A binder for this site on the Thiorhodovibrio anti-sigma factor antagonist faces a mixed chemical problem: it must cover hydrophobic side chains on neighbouring helices while accommodating the charges and polar backbone around them. Every structure and outcome here is a computational prediction, not a laboratory measurement.

The target sequence is: MMPSNGQHLDRNTNSMDILVEKQSDALVFVIKGRLDGSTAPRLQEQLISQLAAAPVVILDCAALDYISSAGLRVLLLATKECKKAKRPFGICNLQNEVQEVFKMSGFSSIIGIFDSREQALEKLVPPA

The starting binder, a 68-residue helical miniprotein, is: ERLAAFLGMSEEELLRAVVDLFEDIGDEELMEEYLRALEKAEEHAGPELREFFRRIREALEEYRRKRA

The two are predicted to dock like this:
């Protein structure tokens, strides 16, 4: 049974997992593991391909353990693309160490950061 | 200090990483938005963070001048 030369999603996936969920009018990307030079392109592709799927985009980073400059690049590009498309974008549940990266780099000044998914939904999703 | 330990970078290395990031992105509008937001954040930052943000802005402005 099994794909021979098919997708063997083990090497890049072993260091980062992405689960996409719909909640309310938001598309929530649940990120687990490391967002670095080897994994960042996959997140970028997933975000780009699904930008039209819902009016609001949220990254849930509760299980994100590490972010490099390559990862920050993807988040900055996502911020810009969502603004251009007039789709609210935010990040939630950052672990303290990762959140300090955003604070010290000043990127929290242009990327919407929320303490929880519930807060992000409340702030970014219009009331019904 | 915590950021440097986490990333394994000195402050100077972090400044260069920020410049490299915007050079790689190549989006002038995004960089200008970041610079404006950073200047506004300086008004409310403590002295140490405010000085660091100012250094970031100066480094990016130097990069912009070299592109001309």
């Amino acid at each position: 049974m099994m794909p021979s030369n098919g997708q063997h999603l083990d090497r890049n996936t072993n260091s980062m997992d992405i689960l996409v969920e719909k909640q309310s009018d938001a598309l929530v990307f649940v990120i687990k593991g490391r967002l670095d030079g080897s994994t960042a392109p996959r997140l970028q592709e997933q975000l780009i391909s699904q930008l039209a799927a819902a009016p609001v985009v949220i990254l849930d980073c509760a299980a994100l353990d590490y972010i490099s400059s390559a990862g920050l690049r993807v988040l900055l590009l996502a911020t810009k693309e969502c603004k251009k498309a007039k789709r609210p974008f935010g990040i939630c549940n950052l672990q303290n160490e990762v959140q300090e990266v955003f604070k010290m780099s000043g990127f929290s000044s242009i990327i919407g950061i929320f303490d929880s998914r519930e807060q992000a939904l409340e702030k970014l999703v219009p009331p019904a | 200090e915590r950021l440097a330990a986490f990333l394994g970078m000195s402050e100077e290395e972090l400044l260069r990483a920020v410049v490299d990031l915007f050079e790689d992105i190549g989006d002038e509008e995004l960089m200008e938005e970041y610079l404006r937001a950073l200047e506004k954040a300086e008004e409310h930052a403590g002295p140490e963070l405010r000085e660091f943000f100012r250094r970031i802005r100066e480094a990016l402005e130097e990069y912009r001048r070299k592109r001309a």

Each variant is made from, and compared with, the best design so far, called the parent.

Should the binder carry V to I at position 18, its predicted affinity rises. V18, in helix 2, has no steady target contact, whereas I18 just reaches target S105 and F107. The extra carbon plausibly fills a little space at the interface. This variant becomes the parent.

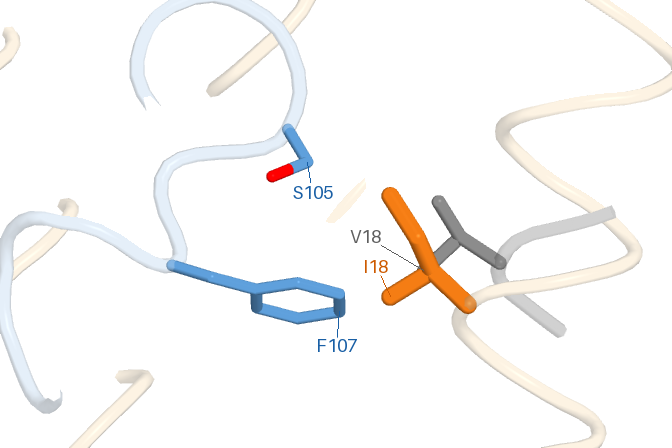
V to I at position 18 near target S105 and F107, with the old side chain gray, the new one orange and target residues blue. Only one of the repeated predictions is pictured each time, with dashes for its possible hydrogen bonds; the description keeps to bonds found in a majority of the models.

With A to R at position 37, modelled affinity sinks below the parent's. This helix 3 alanine rests against target S109; arginine keeps that contact and adds a hydrogen bond to the S109 backbone. The contacts don't explain the loss, though ordering a long, charged side chain may cost more than the bond returns.

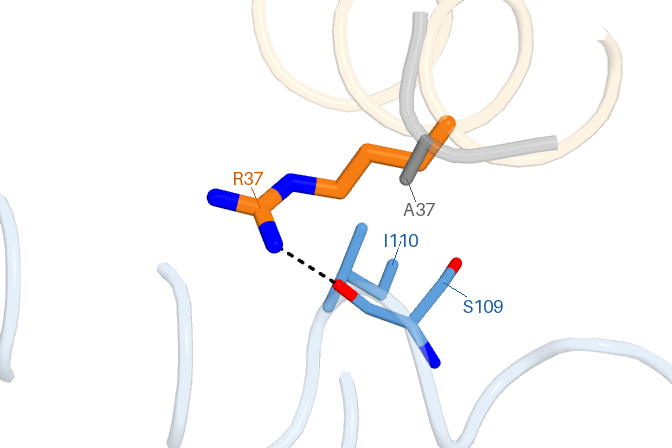
A to R at position 37, with target S109 and I110.

Adding F to Y at position 6 and A to S at position 37 is expected to make binding much weaker. In helix 1, Y6 retains target E97 and V101 but loses V98, while S37 only grazes target S109 and I110. Binder L21 and I25 also lose target L76 and L77, respectively. Either new hydroxyl could be unsettling the packing.

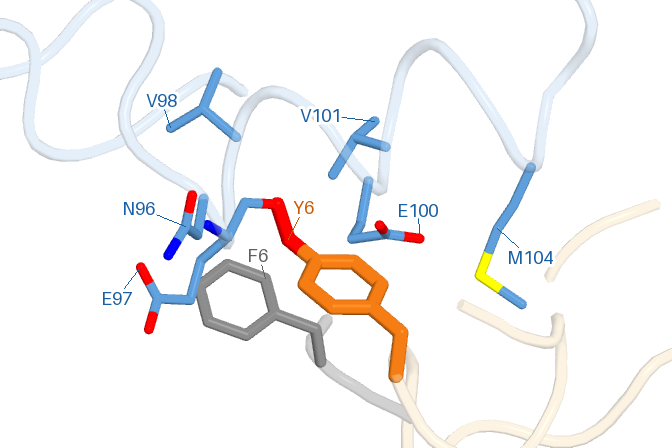
F to Y at position 6 near target E97, V98 and V101, with the old binder laid onto the new pose.

If the binder carries Y to F at position 34, predicted affinity falls sharply. Y34, in helix 3, lies against target G106, F107 and I110 and hydrogen bonds to the S105 backbone. Without its hydroxyl, the binder cannot be placed reliably, suggesting that this bond helps fix its position.

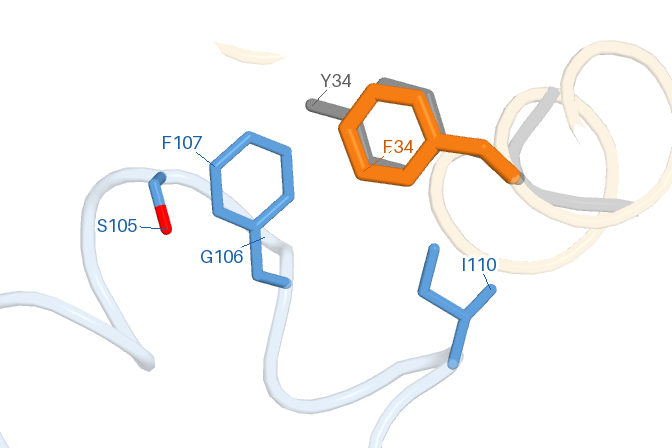
Y to F at position 34, laid onto the parent's pose beside target S105, G106, F107 and I110.

The variant with F to V at position 6, L to A at 14, L to V at 30 and F to A at 53 drops far below the parent in computed affinity. In the parent, F6 contacts target E97, V98 and V101, L30 meets K80 and F53 meets G106, while L14 has no steady partner. No dependable pose emerges. Every substitution removes hydrophobic bulk, so both the interface and the binder's core may suffer.

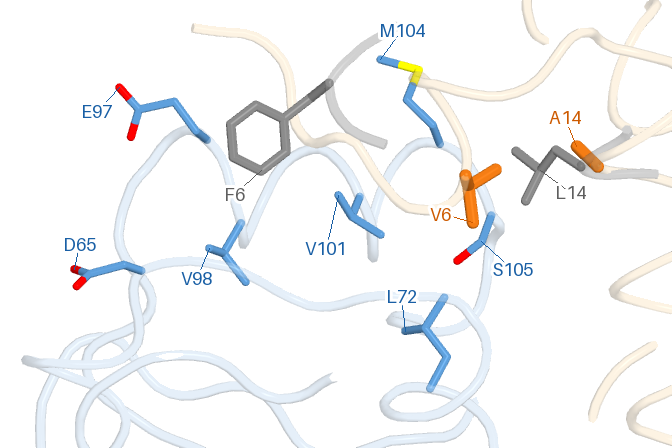
F to V at position 6 and L to A at 14, laid onto the parent's pose near target E97, V98, V101 and M104.

Combining I to V at position 25, Y to F at 34, L to A at 49 and R to N at 67 is predicted to weaken binding greatly. V25 keeps target L76 but loses L77, and A49, in helix 4, no longer reaches target M104. F34 retains the ring contacts without the bond to target S105; position 67 has no steady contact either way. Binder F22 gains target L76, apparently too little compensation. The result fits a role for the Y34 hydroxyl without isolating it.

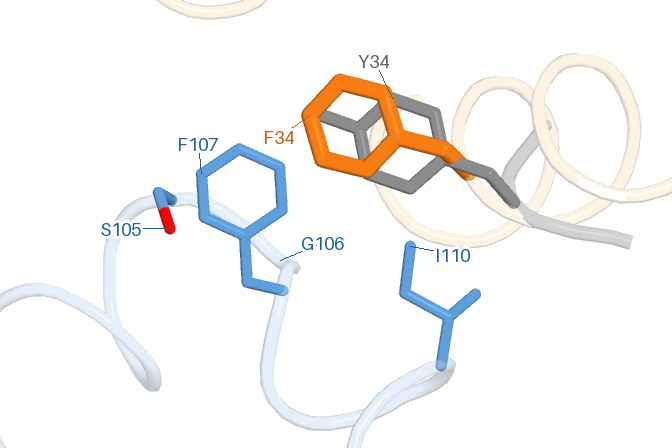
Y to F at position 34, with target S105, G106, F107 and I110.

Should the binder take L to N at position 3, I to S at 18, I to T at 25 and L to Y at 38, its expected affinity plunges. Previously L3 met target M104, I18 brushed S105 and F107, I25 covered L76 and L77, and L38 met G106. The new pose is uncertain, but making these nonpolar contacts more polar plausibly reduces the reward for burying them.

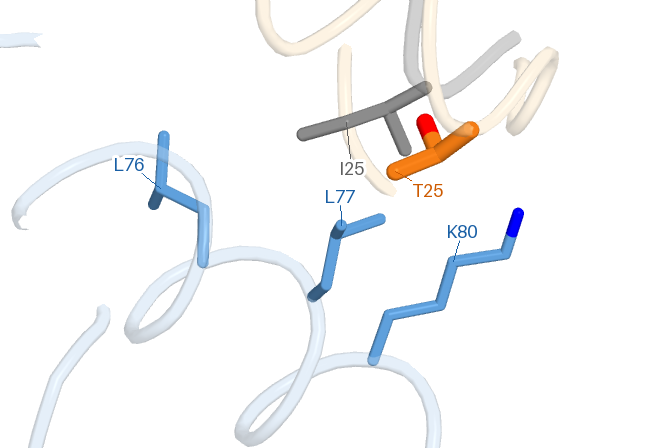
I to T at position 25, laid onto the parent's pose by target L76, L77 and K80.

With L to Y at position 14, I to S at 18, F to R at 22 and F to T at 53, modelled affinity lands far below the parent's. The rings that met target F107 and G106, binder F22 and F53, are gone, and no trustworthy pose results. A charge beside target F107 could be costly, though no single substitution can be blamed.

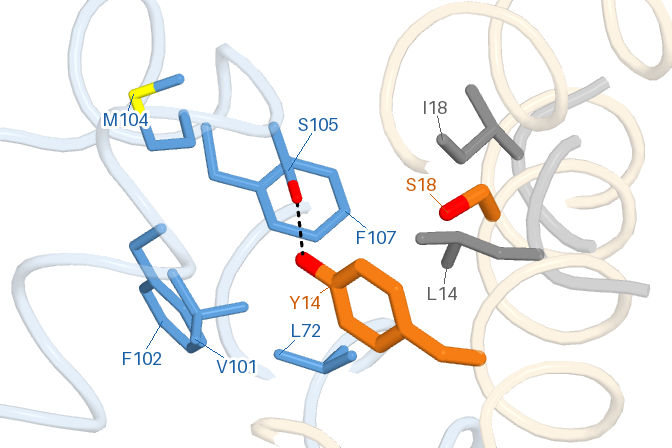
L to Y at position 14 and I to S at 18, near target V101, M104, S105 and F107.

Adding L to P at position 21 and L to Y at 49 is expected to make binding weaker. L21 spans target R73, L76 and F107, whereas proline keeps only R73. Y49 still meets target M104, and binder A17 and F22 pick up target S69 and L76. Proline may strain helix 2, but its effect is not separated from the tyrosine's.

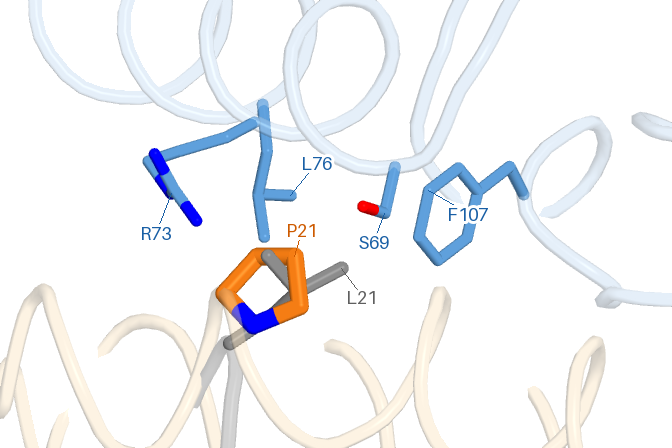
L to P at position 21, with target S69, R73, L76 and F107.

If the binder carries D to T at position 24, I to L at 25, A to L at 37 and L to K at 49, predicted affinity falls. The new leucines preserve contact with target L76, L77 and S109. However, T24 touches target R73 without the former salt bridge, and K49 trades target M104 for a glancing contact with the like-charged K103. Either loss could matter. The parent still carries only I18.

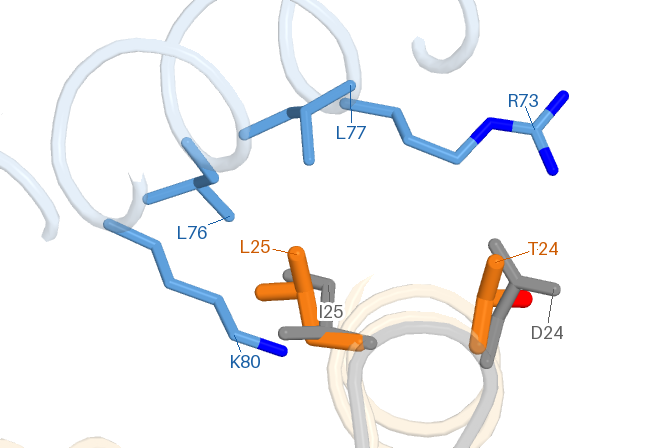
I to L at position 25 and D to T at 24, with target R73, L76, L77 and K80.

The variant with F to R at position 6 and L to V at 21 rises above the parent in computed affinity. R6 gives up target V98 and V101 and only skims E97. V21 keeps target R73, exchanging L76 and F107 for S69. These contacts don't readily explain the gain, although arginine may benefit from the negative charge on E97. Both substitutions are carried forward.

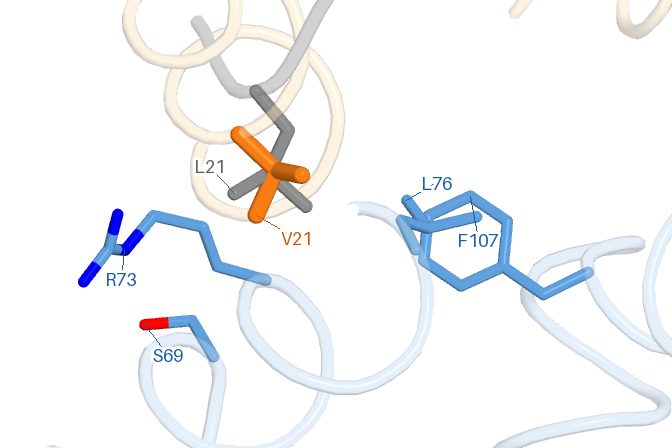
L to V at position 21, with target S69, R73, L76 and F107.

Adding L to I at position 30 is predicted to leave binding about the same. L30, in helix 3, lightly touches target L76, K80 and I110; isoleucine sits more firmly against L76 and K80 but leaves I110. This looks like an even trade between similar side chains, and L30 stays.

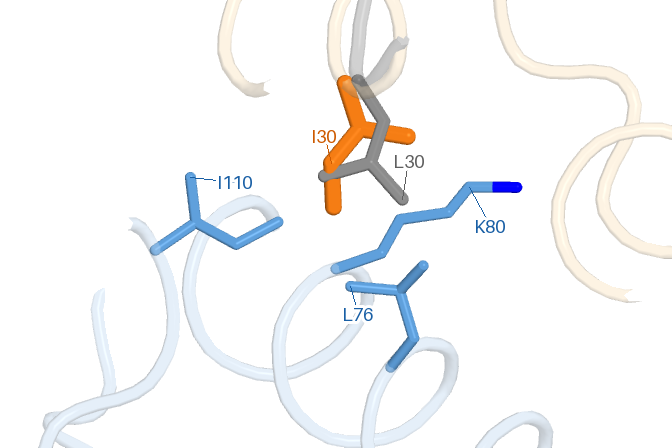
L to I at position 30, with target L76, K80 and I110.

Should the binder carry L to N at position 3, G to Y at 8, E to I at 33 and F to H at 53, its predicted affinity rises. The loop glycine had no steady contact, but Y8 lies against target Y66, I67, E97 and V101 and hydrogen bonds to the I67 backbone. In helix 4, H53 replaces contact with target G106 by hydrogen bonds to the K103 and M104 backbone. Binder E11 and A17 also gain target M104 and S69. Meanwhile, N3 loses target M104, and I33 loses the salt bridge to target K83. The added ring surface and backbone bonds plausibly outweigh those losses, though the credit cannot be divided. All four substitutions enter the parent.

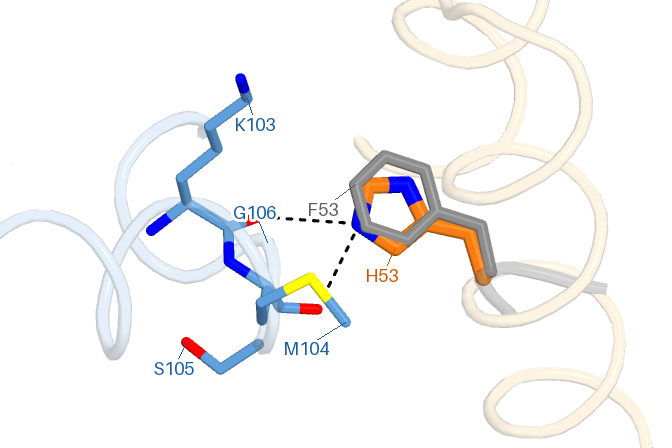
F to H at position 53, with target K103, M104, S105 and G106.

With L to F at position 14, modelled affinity sinks below the parent's. By now L14, in helix 2, contacts target M104 and S105, and phenylalanine adds V101. Binder L7 and V21 gain target E97 and S69, but binder E11 and A17 lose M104 and S69. The larger ring may shift an already snug fit, and L14 is retained.

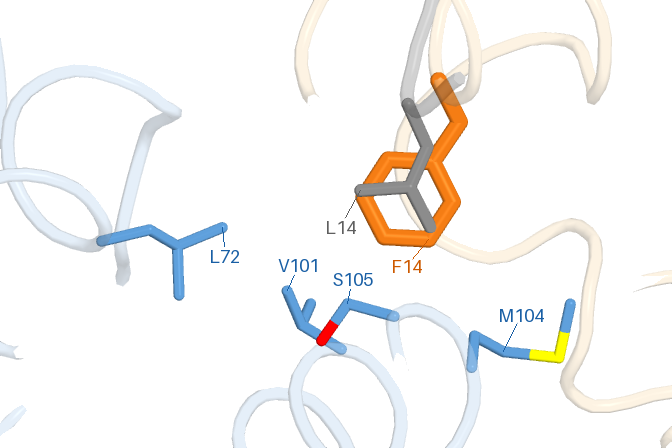
L to F at position 14, with target L72, V101, M104 and S105.

Adding R to T at position 6 is expected to make little difference to binding. R6 has no steady contact in this parent, and threonine merely grazes target E100, while binder V21 gains target S69. Position 6 now seems peripheral, and R6 stays.

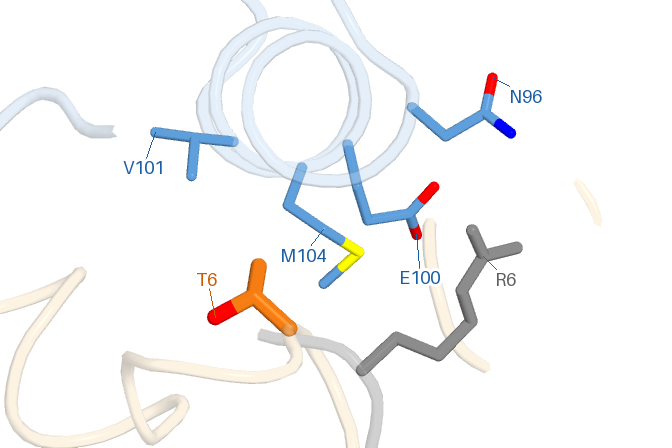
R to T at position 6, with target N96, E100, V101 and M104.

If the binder carries I to E at position 33, predicted affinity holds steady. Glutamate restores the salt bridge to target K83 in place of faint contacts with K83 and I110. Binder V21 gains target S69, but F22 loses target L76 and H53 its bond to target K103. These shifts may cancel, or the salt bridge may simply be worth little. The parent is unchanged.

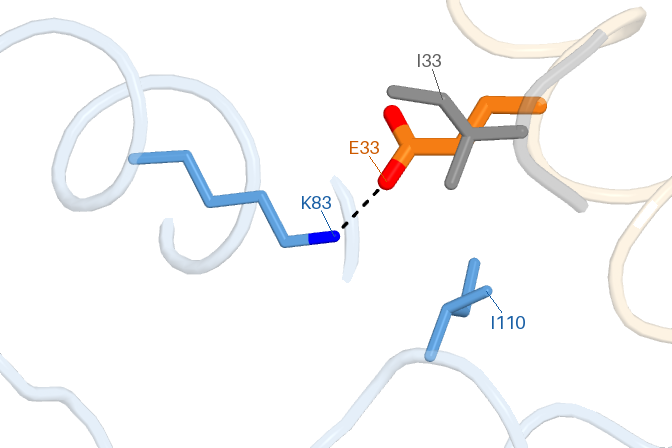
I to E at position 33, with target K83 and I110.

The best design overall carries the new residues N3, R6, Y8, I18, V21, I33 and H53. It has a confidently modelled interface and is predicted to bind far better than the start.

Its sequence is: ERNAARLYMSEEELLRAIVDVFEDIGDEELMEIYLRALEKAEEHAGPELREFHRRIREALEEYRRKRA

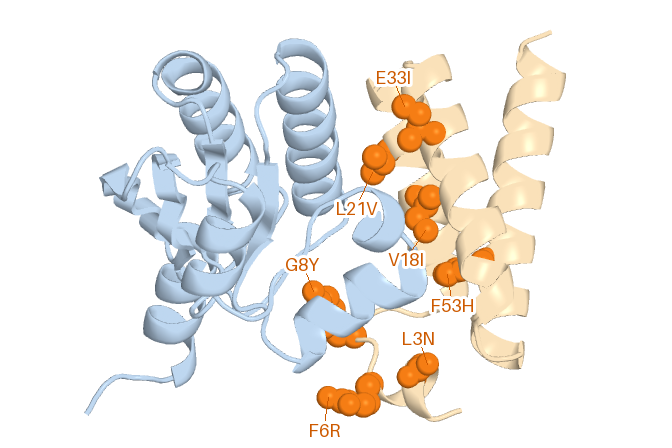
The final complex, with the target pale blue, the binder pale orange and side chains that differ from the start as orange spheres.

The predictions favor a nonpolar helix 2 face, with binder I18, V21, F22 and I25 covering target L76, L77 and F107, and acidic D24 and D27 pairing with target R73 and K80. Binder L14, L49 and F52 supply hydrophobic packing around target M104. They also favor rings that can hydrogen bond to the target backbone: most clearly Y34 to S105, and, on evidence from a combined variant, Y8 to I67 and H53 to K103 and M104. Binder positions 6, 30 and 33 tolerate some variation in the later parents.

They disfavor removing the Y34 hydroxyl, placing arginine at 37 or enlarging L14 to phenylalanine. Variants that put proline in helix 2, or make several hydrophobic positions smaller or more polar at once, also fare poorly. An extra contact alone is no assurance of tighter predicted binding.